User: The target is a probable transaldolase from Streptococcus pyogenes serotype M5.

Target sequence: MKFFLDTANVAAIKAINELGVVDGVTTNPTIISREGRDFETVIKEICDIVDGPISAEVTGLTADAMVEEARSIAKWHDNVVVKIPMTTEGLKATNILSKEGIKTNVTLIFTVSQGLMAMKAGATYISPFIGRLEDIGTDAYQLISDLREIIDLYDFQAEIIAASIRTTAHVEAVAKLGAHIATIPDPLFAKMTQHPLTTNGLKTFMEDWASFKK

Starting minibinder: GKQELAEVVVDAIETAAEEAAALAEKAEDDLDHYMAEYNLYDSADFVEFLANNGTIEELVAVFRSMQKTMEEAGFPESEEVRAAEEEVAKEL

Modelled complex:
């Protein structure tokens, strides 16, 4: 499984990238606006830090607007992937962009049929959402398992980015279910390294070592 | 209705997310408050989606999930949460 960071905080990206486990970054307009920075500048900075796919989302609502934005965004760096919402207009845009060789990430996927349509439209990535499905009591893990089975059965080239990741348990479950990628908020990366027994074990080792040196 | 419920729920979630961000910055690095902030903004975006594409029951379910996140993170009840409760009561 690959790990993407779900943030646009450049300082957080730099720090977490030092762990050697970051394979890409997903962003959205909400994340960028929290930084109070220019969209193009932030995406280019991220591309300089992380050598892997960097998702940047279009803001247009029509296929023509999405395609025009996507063509511009794709020129910012070779690693840029254009993030497109799962709508009828988004599928039209994805189909056009796929034929032009522009990589896309179709996001806001909540059903198997949405994911299948995005794969058929030529999406490079599909992003099913976990935490939001759990909010309404829907089995998000079955969605991941079904999408992976379909990809494998028909040899689709699309890869699954499990999104709306809220807990370490989410990461562990989608990894076992065959999601190719999880996109993970930066605070969760810190929590993923932590366990009380690890902390206590290290404390015991340091105390034992200090006693030995005396 | 659904649109009015969605508006008050979004206001409540965004207020809670701002408070989570402030608590996380205020003293020591508090990963639980940073995670609460992220999860609350994720839910707010989903409410905006559900306002046009979902049901009242789904909006209420997201509101209840937000309340649980706030309670677990130790947030006080805001005016926005009380307004959202009143709107939920009208729909039930």
């Amino acid at each position: 499984m690959k790990f993407f960071l779900d943030t646009a905080n450049v300082a957080a990206i730099k720090a977490i990238n030092e762990l050697g486990v970051v394979d890409g970054v997903t962003t959205n307009p909400t994340i960028i606006s929290r930084e109070g920075r220019d969209f193009e500048t932030v995406i280019k900075e991220i591309c300089d830090i992380v050598d892997g796919p960097i998702s940047a989302e279009v803001t247009g609502l029509t296929a023509d607007a999405m395609v025009e934005e996507a063509r511009s965004i794709a020129k910012w760096h070779d690693n840029v992937v254009v993030k497109i919402p799962m709508t009828t207009e988004g599928l039209k845009a994805t189909n056009i962009l796929s034929k032009e060789g522009i990589k896309t990430n179709v996001t806001l996927i909540f059903t198997v049929s949405q994911g299948l349509m995005a794969m058929k439209a030529g999406a490079t990535y599909i992003s099913p959402f976990i935490g939001r499905l759990e909010d309404i009591g829907t089995d998000a893990y079955q969605l991941i398992s079904d999408l992976r089975e379909i990809i494998d059965l028909y040899d689709f080239q699309a890869e699954i980015i499990a999104a709306s990741i809220r807990t370490t348990a989410h990461v562990e479950a989608v990894a076992k279910l065959g999601a190719h990628i999880a996109t993970i908020p930066d605070p969760l990366f810190a929590k993923m390294t932590q366990h009380p027994l690890t902390t206590n074990g290290l404390k015991t080792f340091m105390e034992d070592w200090a006693s030995f040196k005396k | 209705g659904k649109q009015e419920l969605a508006e008050v729920v979004v206001d409540a979630i965004e207020t809670a997310a701002e408070e989570a961000a402030a608590l996380a910055e205020k003293a020591e690095d508090d990963l639980d408050h940073y995670m609460a902030e992220y999860n609350l903004y994720d839910s707010a975006d989903f409410v905006e989606f559900l306002a046009n594409n979902g049901t009242i029951e789904e909006l209420v379910a997201v509101f209840r999930s937000m309340q649980k996140t706030m309670e677990e993170a130790g947030f006080p009840e805001s005016e926005e949460v009380r307004a959202a409760e009143e709107e939920v009561a009208k729909e039930l």

All structures and binding outcomes here are computed predictions, not measurements.

In the first round, would the binder variant p.Met35Lys + p.Ala61Asn bind more weakly than the starting parent, or more strongly?

Model: Far more weakly, the model predicts. In binder helix 2, Met35 nestles against target Arg166, Pro185, Pro187 and Leu188, while Ala61 in helix 3 grazes target Asp135 and Ile136. The variant cannot be placed reliably. Lysine plausibly suits a greasy patch beside an arginine poorly, but either change could be responsible. The parent stays.

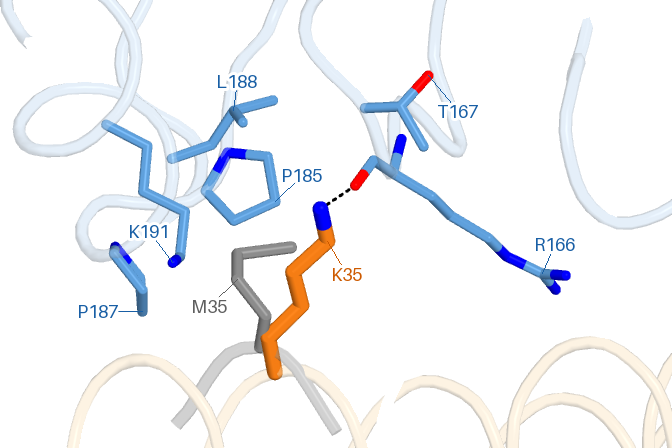
The p.Met35Lys site, with the old side chain gray, the new one orange, and target residues including Arg166, Pro185, Pro187 and Leu188 blue. The close-ups each come from a single predicted structure, whose polar contacts are dashed; the text counts only contacts that most of the models share.

User: Up, down or flat: binding after p.Tyr41Asp + p.Ala61Leu?

Model: Sharply down in the prediction, so neither is kept. Binder Tyr41, in helix 2, lies against target Arg34. Aspartate may be too short to replace that broad ring, and leucine adds bulk where alanine hardly reached the target. With no dependable bound structure, the cause remains uncertain.

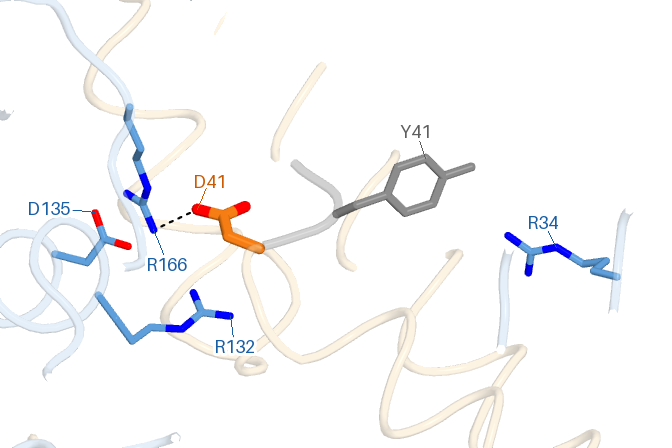
The p.Tyr41Asp site, with target Arg34, Arg132, Asp135 and Arg166.

User: True or false: p.Phe46Gly + p.Ser65Trp binds about as well as the parent.

Model: False; predicted binding is far worse, and the parent stays. Binder Phe46 rests on target Phe110, Arg132 and Ile136, and binder Ser65 hydrogen-bonds to target Asp135. Glycine removes the ring and may loosen helix 2, while tryptophan may crowd a small polar site on helix 3. No trustworthy pose emerges to check either idea.

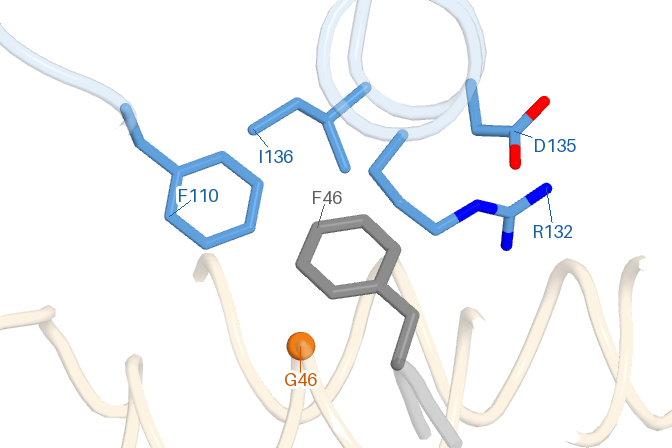
The p.Phe46Gly site, with target Phe110, Arg132, Asp135 and Ile136.

User: Describe how p.Leu31Tyr + p.Tyr41Glu binds compared with the parent.

Model: It is expected to bind much more weakly and is dropped. Binder Leu31, early in helix 2, touches target Pro187, Ala190 and Lys191, where tyrosine may fit poorly. An acid again replaces binder Tyr41, hinting that opposite charge cannot substitute for a ring against target Arg34. However, the variant's placement is uncertain, and neither change is isolated.

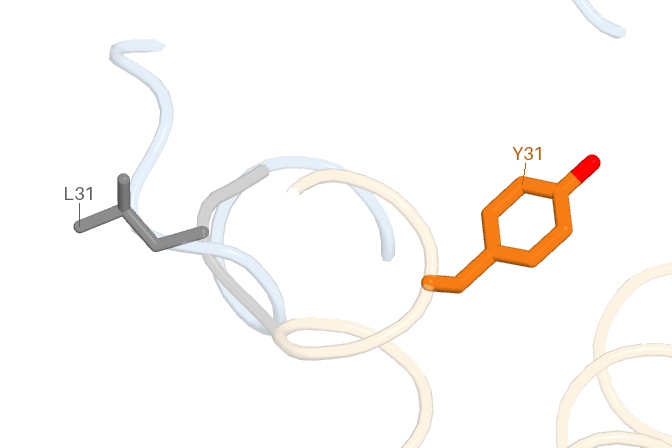
The p.Leu31Tyr site, with the old binder laid onto the new pose and no target residue close enough to draw.

User: Does p.Ser43Gln + p.Phe49Tyr make a better or a worse binder?

Model: A far better one, by prediction, and it becomes the parent. Binder Ser43 hydrogen-bonds to target Asp135 and Arg166; the longer glutamine keeps the first bond and lies against both residues. Further along helix 2, Phe49 has no lasting contact, whereas tyrosine reaches target Leu108 and Phe110. The added packing probably outweighs a lost salt bridge between binder Glu37 and target Arg34, though each change's share is unknown.

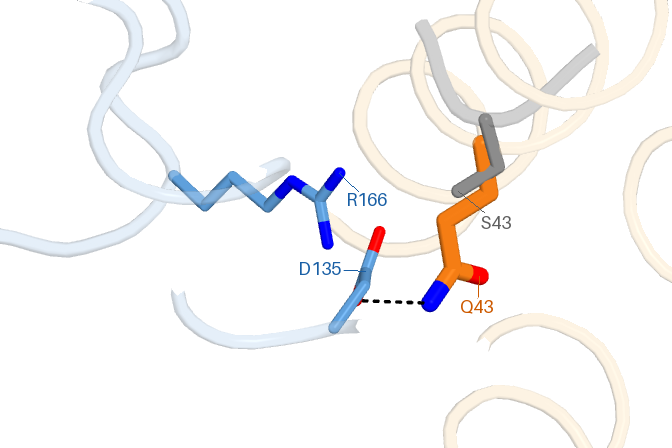
The p.Ser43Gln site, with target Asp135 and Arg166.

User: Can p.Tyr34Glu + p.Asn39Thr be regarded as beneficial?

Model: Yes, modelled binding improves, and both helix 2 changes carry forward. Binder Glu34 touches target Pro187 as tyrosine did, but sits near the like charge of target Asp186. Binder Thr39 stays against target Arg166 without asparagine's hydrogen bond to its backbone. Binder Leu31 picks up target Pro187, while binder Gln43 leaves target Arg166. These contacts do not readily explain the gain.

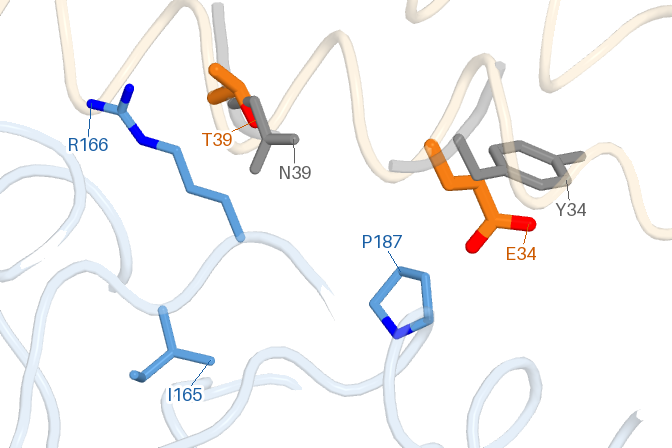
The p.Tyr34Glu + p.Asn39Thr sites, with target Ile165, Arg166 and Pro187.

User: Would p.Asp30Pro + p.Ala61Leu bind more weakly than the parent, or more strongly?

Model: Slightly more strongly, as computed, making this the new parent. Binder position 30, in helix 2, stays clear of the target either way. Binder Leu61 meets target Ile136 as alanine did, perhaps covering that nonpolar side chain more fully. Binder Glu34 also no longer sits close to target Asp186, which may ease repulsion. Leucine's acceptance here makes Asp41 the likelier culprit in round two.

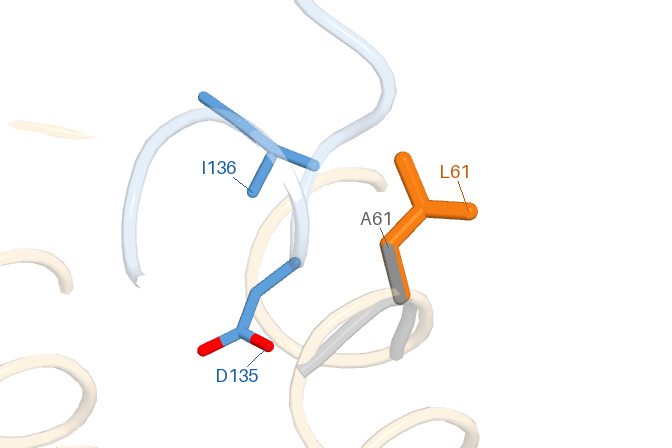
The p.Ala61Leu site, with target Asp135 and Ile136.

User: Up, down or flat after p.Phe46Trp + p.Val62Tyr?

Model: Predicted binding goes far down, so the parent stands. Binder Trp46 retains target Arg132 and Ile136 but loses Phe110, and binder Tyr49 loses target Leu108 and Phe110. In helix 3, Tyr62 presses against target Asp135 and forms a backbone hydrogen bond with it, where valine only brushed past, but binder Ser65 loses its bond there. Despite new contacts elsewhere, the larger ring at 46 may disrupt the aromatic cluster.

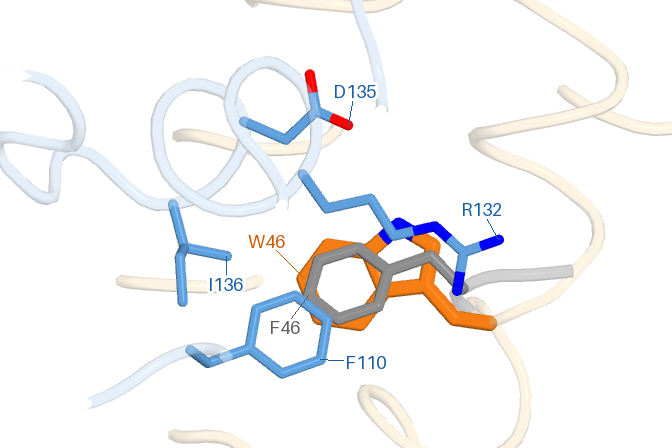
The p.Phe46Trp site, with target Phe110, Arg132, Asp135 and Ile136.

User: True or false: p.Leu59Ile + p.Phe75Ile + p.Glu87Gln and the parent bind about equally.

Model: False; the variant is predicted to bind better and becomes the parent. These binder positions lie in helix 3, a loop and helix 4, respectively, and none steadily touches the target before or after. Binder Ser65 shifts its hydrogen bond from the backbone of target Asp135 to the side chain. An indirect effect on helix packing is possible, but the contacts leave the gain largely unexplained.

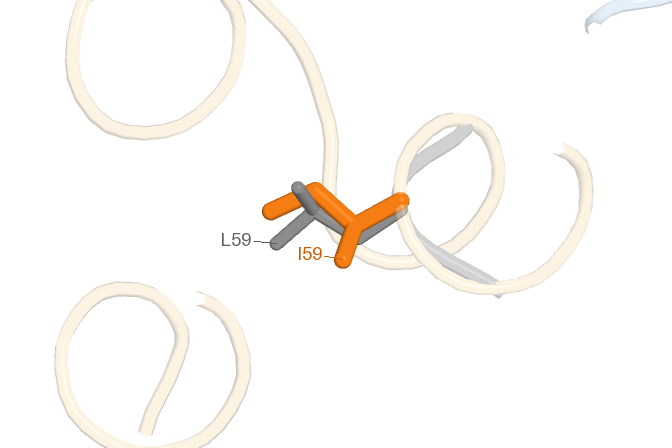
The p.Leu59Ile site, with no target residue near enough to draw.

User: How does p.Leu31Asp + p.Thr39Ile compare with the parent?

Model: Its computed binding is about the same, so it is not adopted. Binder Asp31 only skims target Pro187, Ala190 and Lys191, where leucine sat snugly, and binder Ile39 meets target Arg166 as threonine did. Target Arg34 trades packing with binder Tyr41 for a salt bridge with binder Glu37. Leucine's contacts seem either dispensable or compensated.

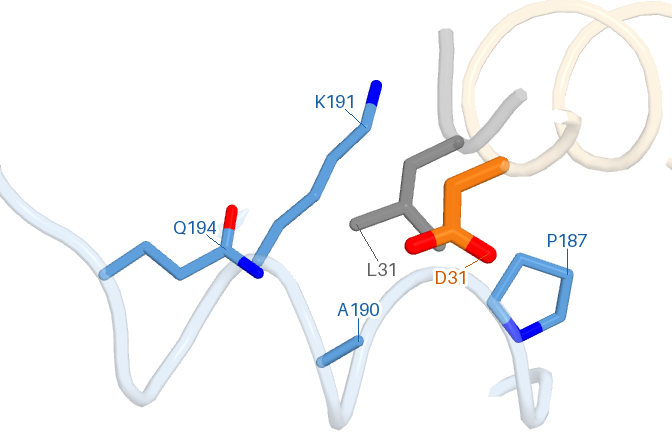
The p.Leu31Asp site, with target Pro187, Ala190, Lys191 and Gln194.

User: Is the binder better or worse with p.Thr39Asn + p.Ile59Leu?

Model: Neither; it stays comparable in the model, and the parent remains. Both changes restore starting residues. Binder Asn39 regains its hydrogen bond to the backbone of target Arg166, and binder Leu59 stays off the interface. Unless their effects cancel, the gains in rounds six and nine probably owe more to the accompanying changes.

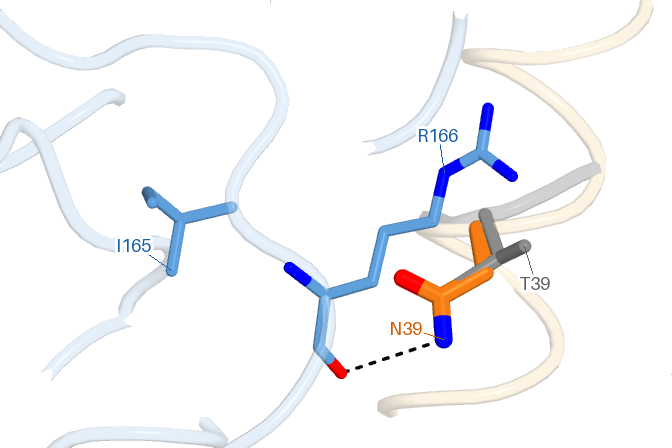
The p.Thr39Asn site, with target Ile165 and Arg166.

User: Is p.Met35Lys + p.Val62Asn beneficial for engaging the target?

Model: No, it is predicted to be detrimental and is set aside. Binder Lys35 keeps target Leu188 but gives up methionine's contacts with Arg166, Pro185 and Pro187. Binder Asn62, like valine, scarcely reaches the target, and binder Ser65 loses its bond to target Asp135. Together with round one, this suggests that position 35 favors an uncharged, greasy chain, although lysine is never tried alone.

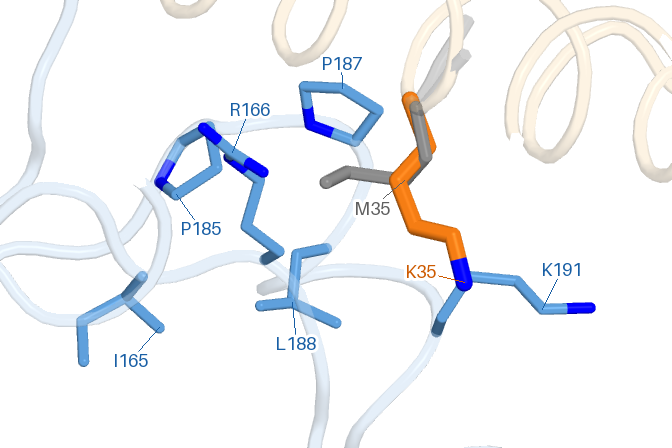
The p.Met35Lys site, with target residues including Arg166, Pro185, Pro187 and Leu188.

User: Would p.Glu34Leu + p.Glu58Gln bind more weakly or more strongly?

Model: Probably neither; the prediction is roughly equal, and the parent is retained. Binder position 34 still touches target Pro187, and position 58, in helix 3, still touches target Ile136. Both partners are nonpolar, so the glutamates' charges may contribute little.

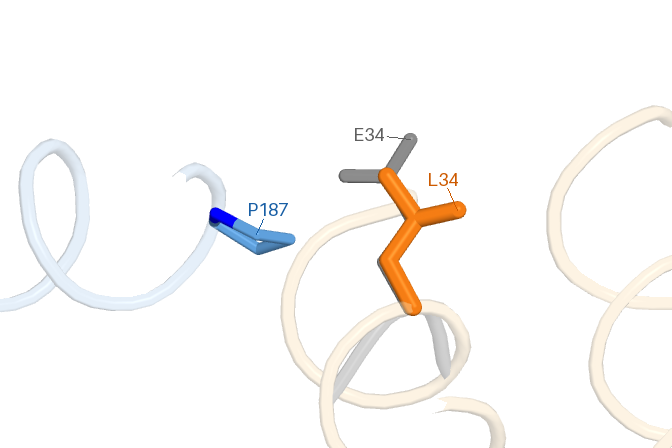
The p.Glu34Leu site, with target Pro187.

User: Up, down or flat after p.Glu34Ile + p.Glu58Leu?

Model: Down, according to the model, so the parent holds. The new residues keep the same partners, target Pro187 and Ile136, but binder Leu31, Met35 and Tyr49 lose target Pro187, Pro185 and Phe110, respectively. Since the previous round tolerates removing both charges, shape may matter more: isoleucine branches near the backbone and could shift helix 2. Binder Leu58 could equally be responsible.

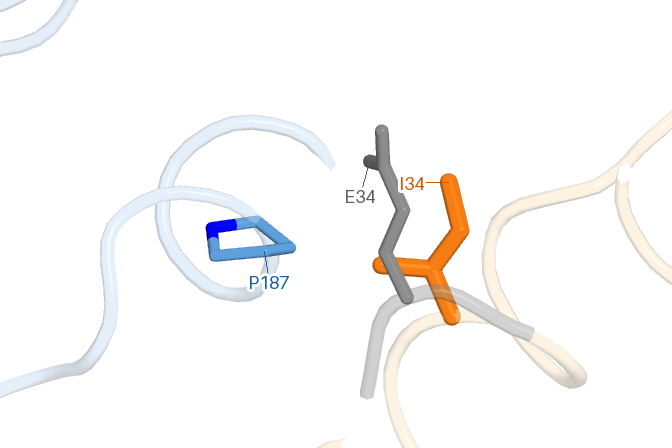
The p.Glu34Ile site, with target Pro187.

User: Which design is best overall, and what does this target want?

Model: The round nine design, predicted to bind far better than the start. It carries p.Asp30Pro + p.Tyr34Glu + p.Asn39Thr + p.Ser43Gln + p.Phe49Tyr + p.Leu59Ile + p.Ala61Leu + p.Phe75Ile + p.Glu87Gln.

Final sequence: GKQELAEVVVDAIETAAEEAAALAEKAEDPLDHEMAEYTLYDQADFVEYLANNGTIEEIVLVFRSMQKTMEEAGIPESEEVRAAEEQVAKEL

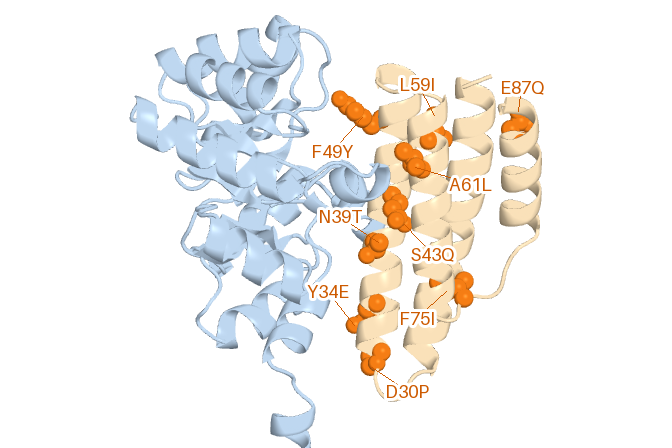
The final complex, with the target pale blue, the binder pale orange, and side chains differing from the start as orange spheres.

The predictions favor an interface carried by binder helix 2: flexible, nonpolar Met35 on the target patch around Pro187, aromatic Phe46 and Tyr49 around target Phe110, and polar Gln43 at target Asp135. Binder Asp42 forms salt bridges with target Arg132 and Arg166, and binder Tyr38 hydrogen-bonds to target Asp6, though neither is varied. Helix 3 adds nonpolar Leu61 against target Ile136 and small, polar Ser65 at target Asp135. Binder positions 34 and 39 accept several chemistries.

Judging from combined changes, the predictions favor avoiding lysine at binder position 35, acids at 41, and glycine or tryptophan at 46, and treating bulky rings at 62 and 65 with caution.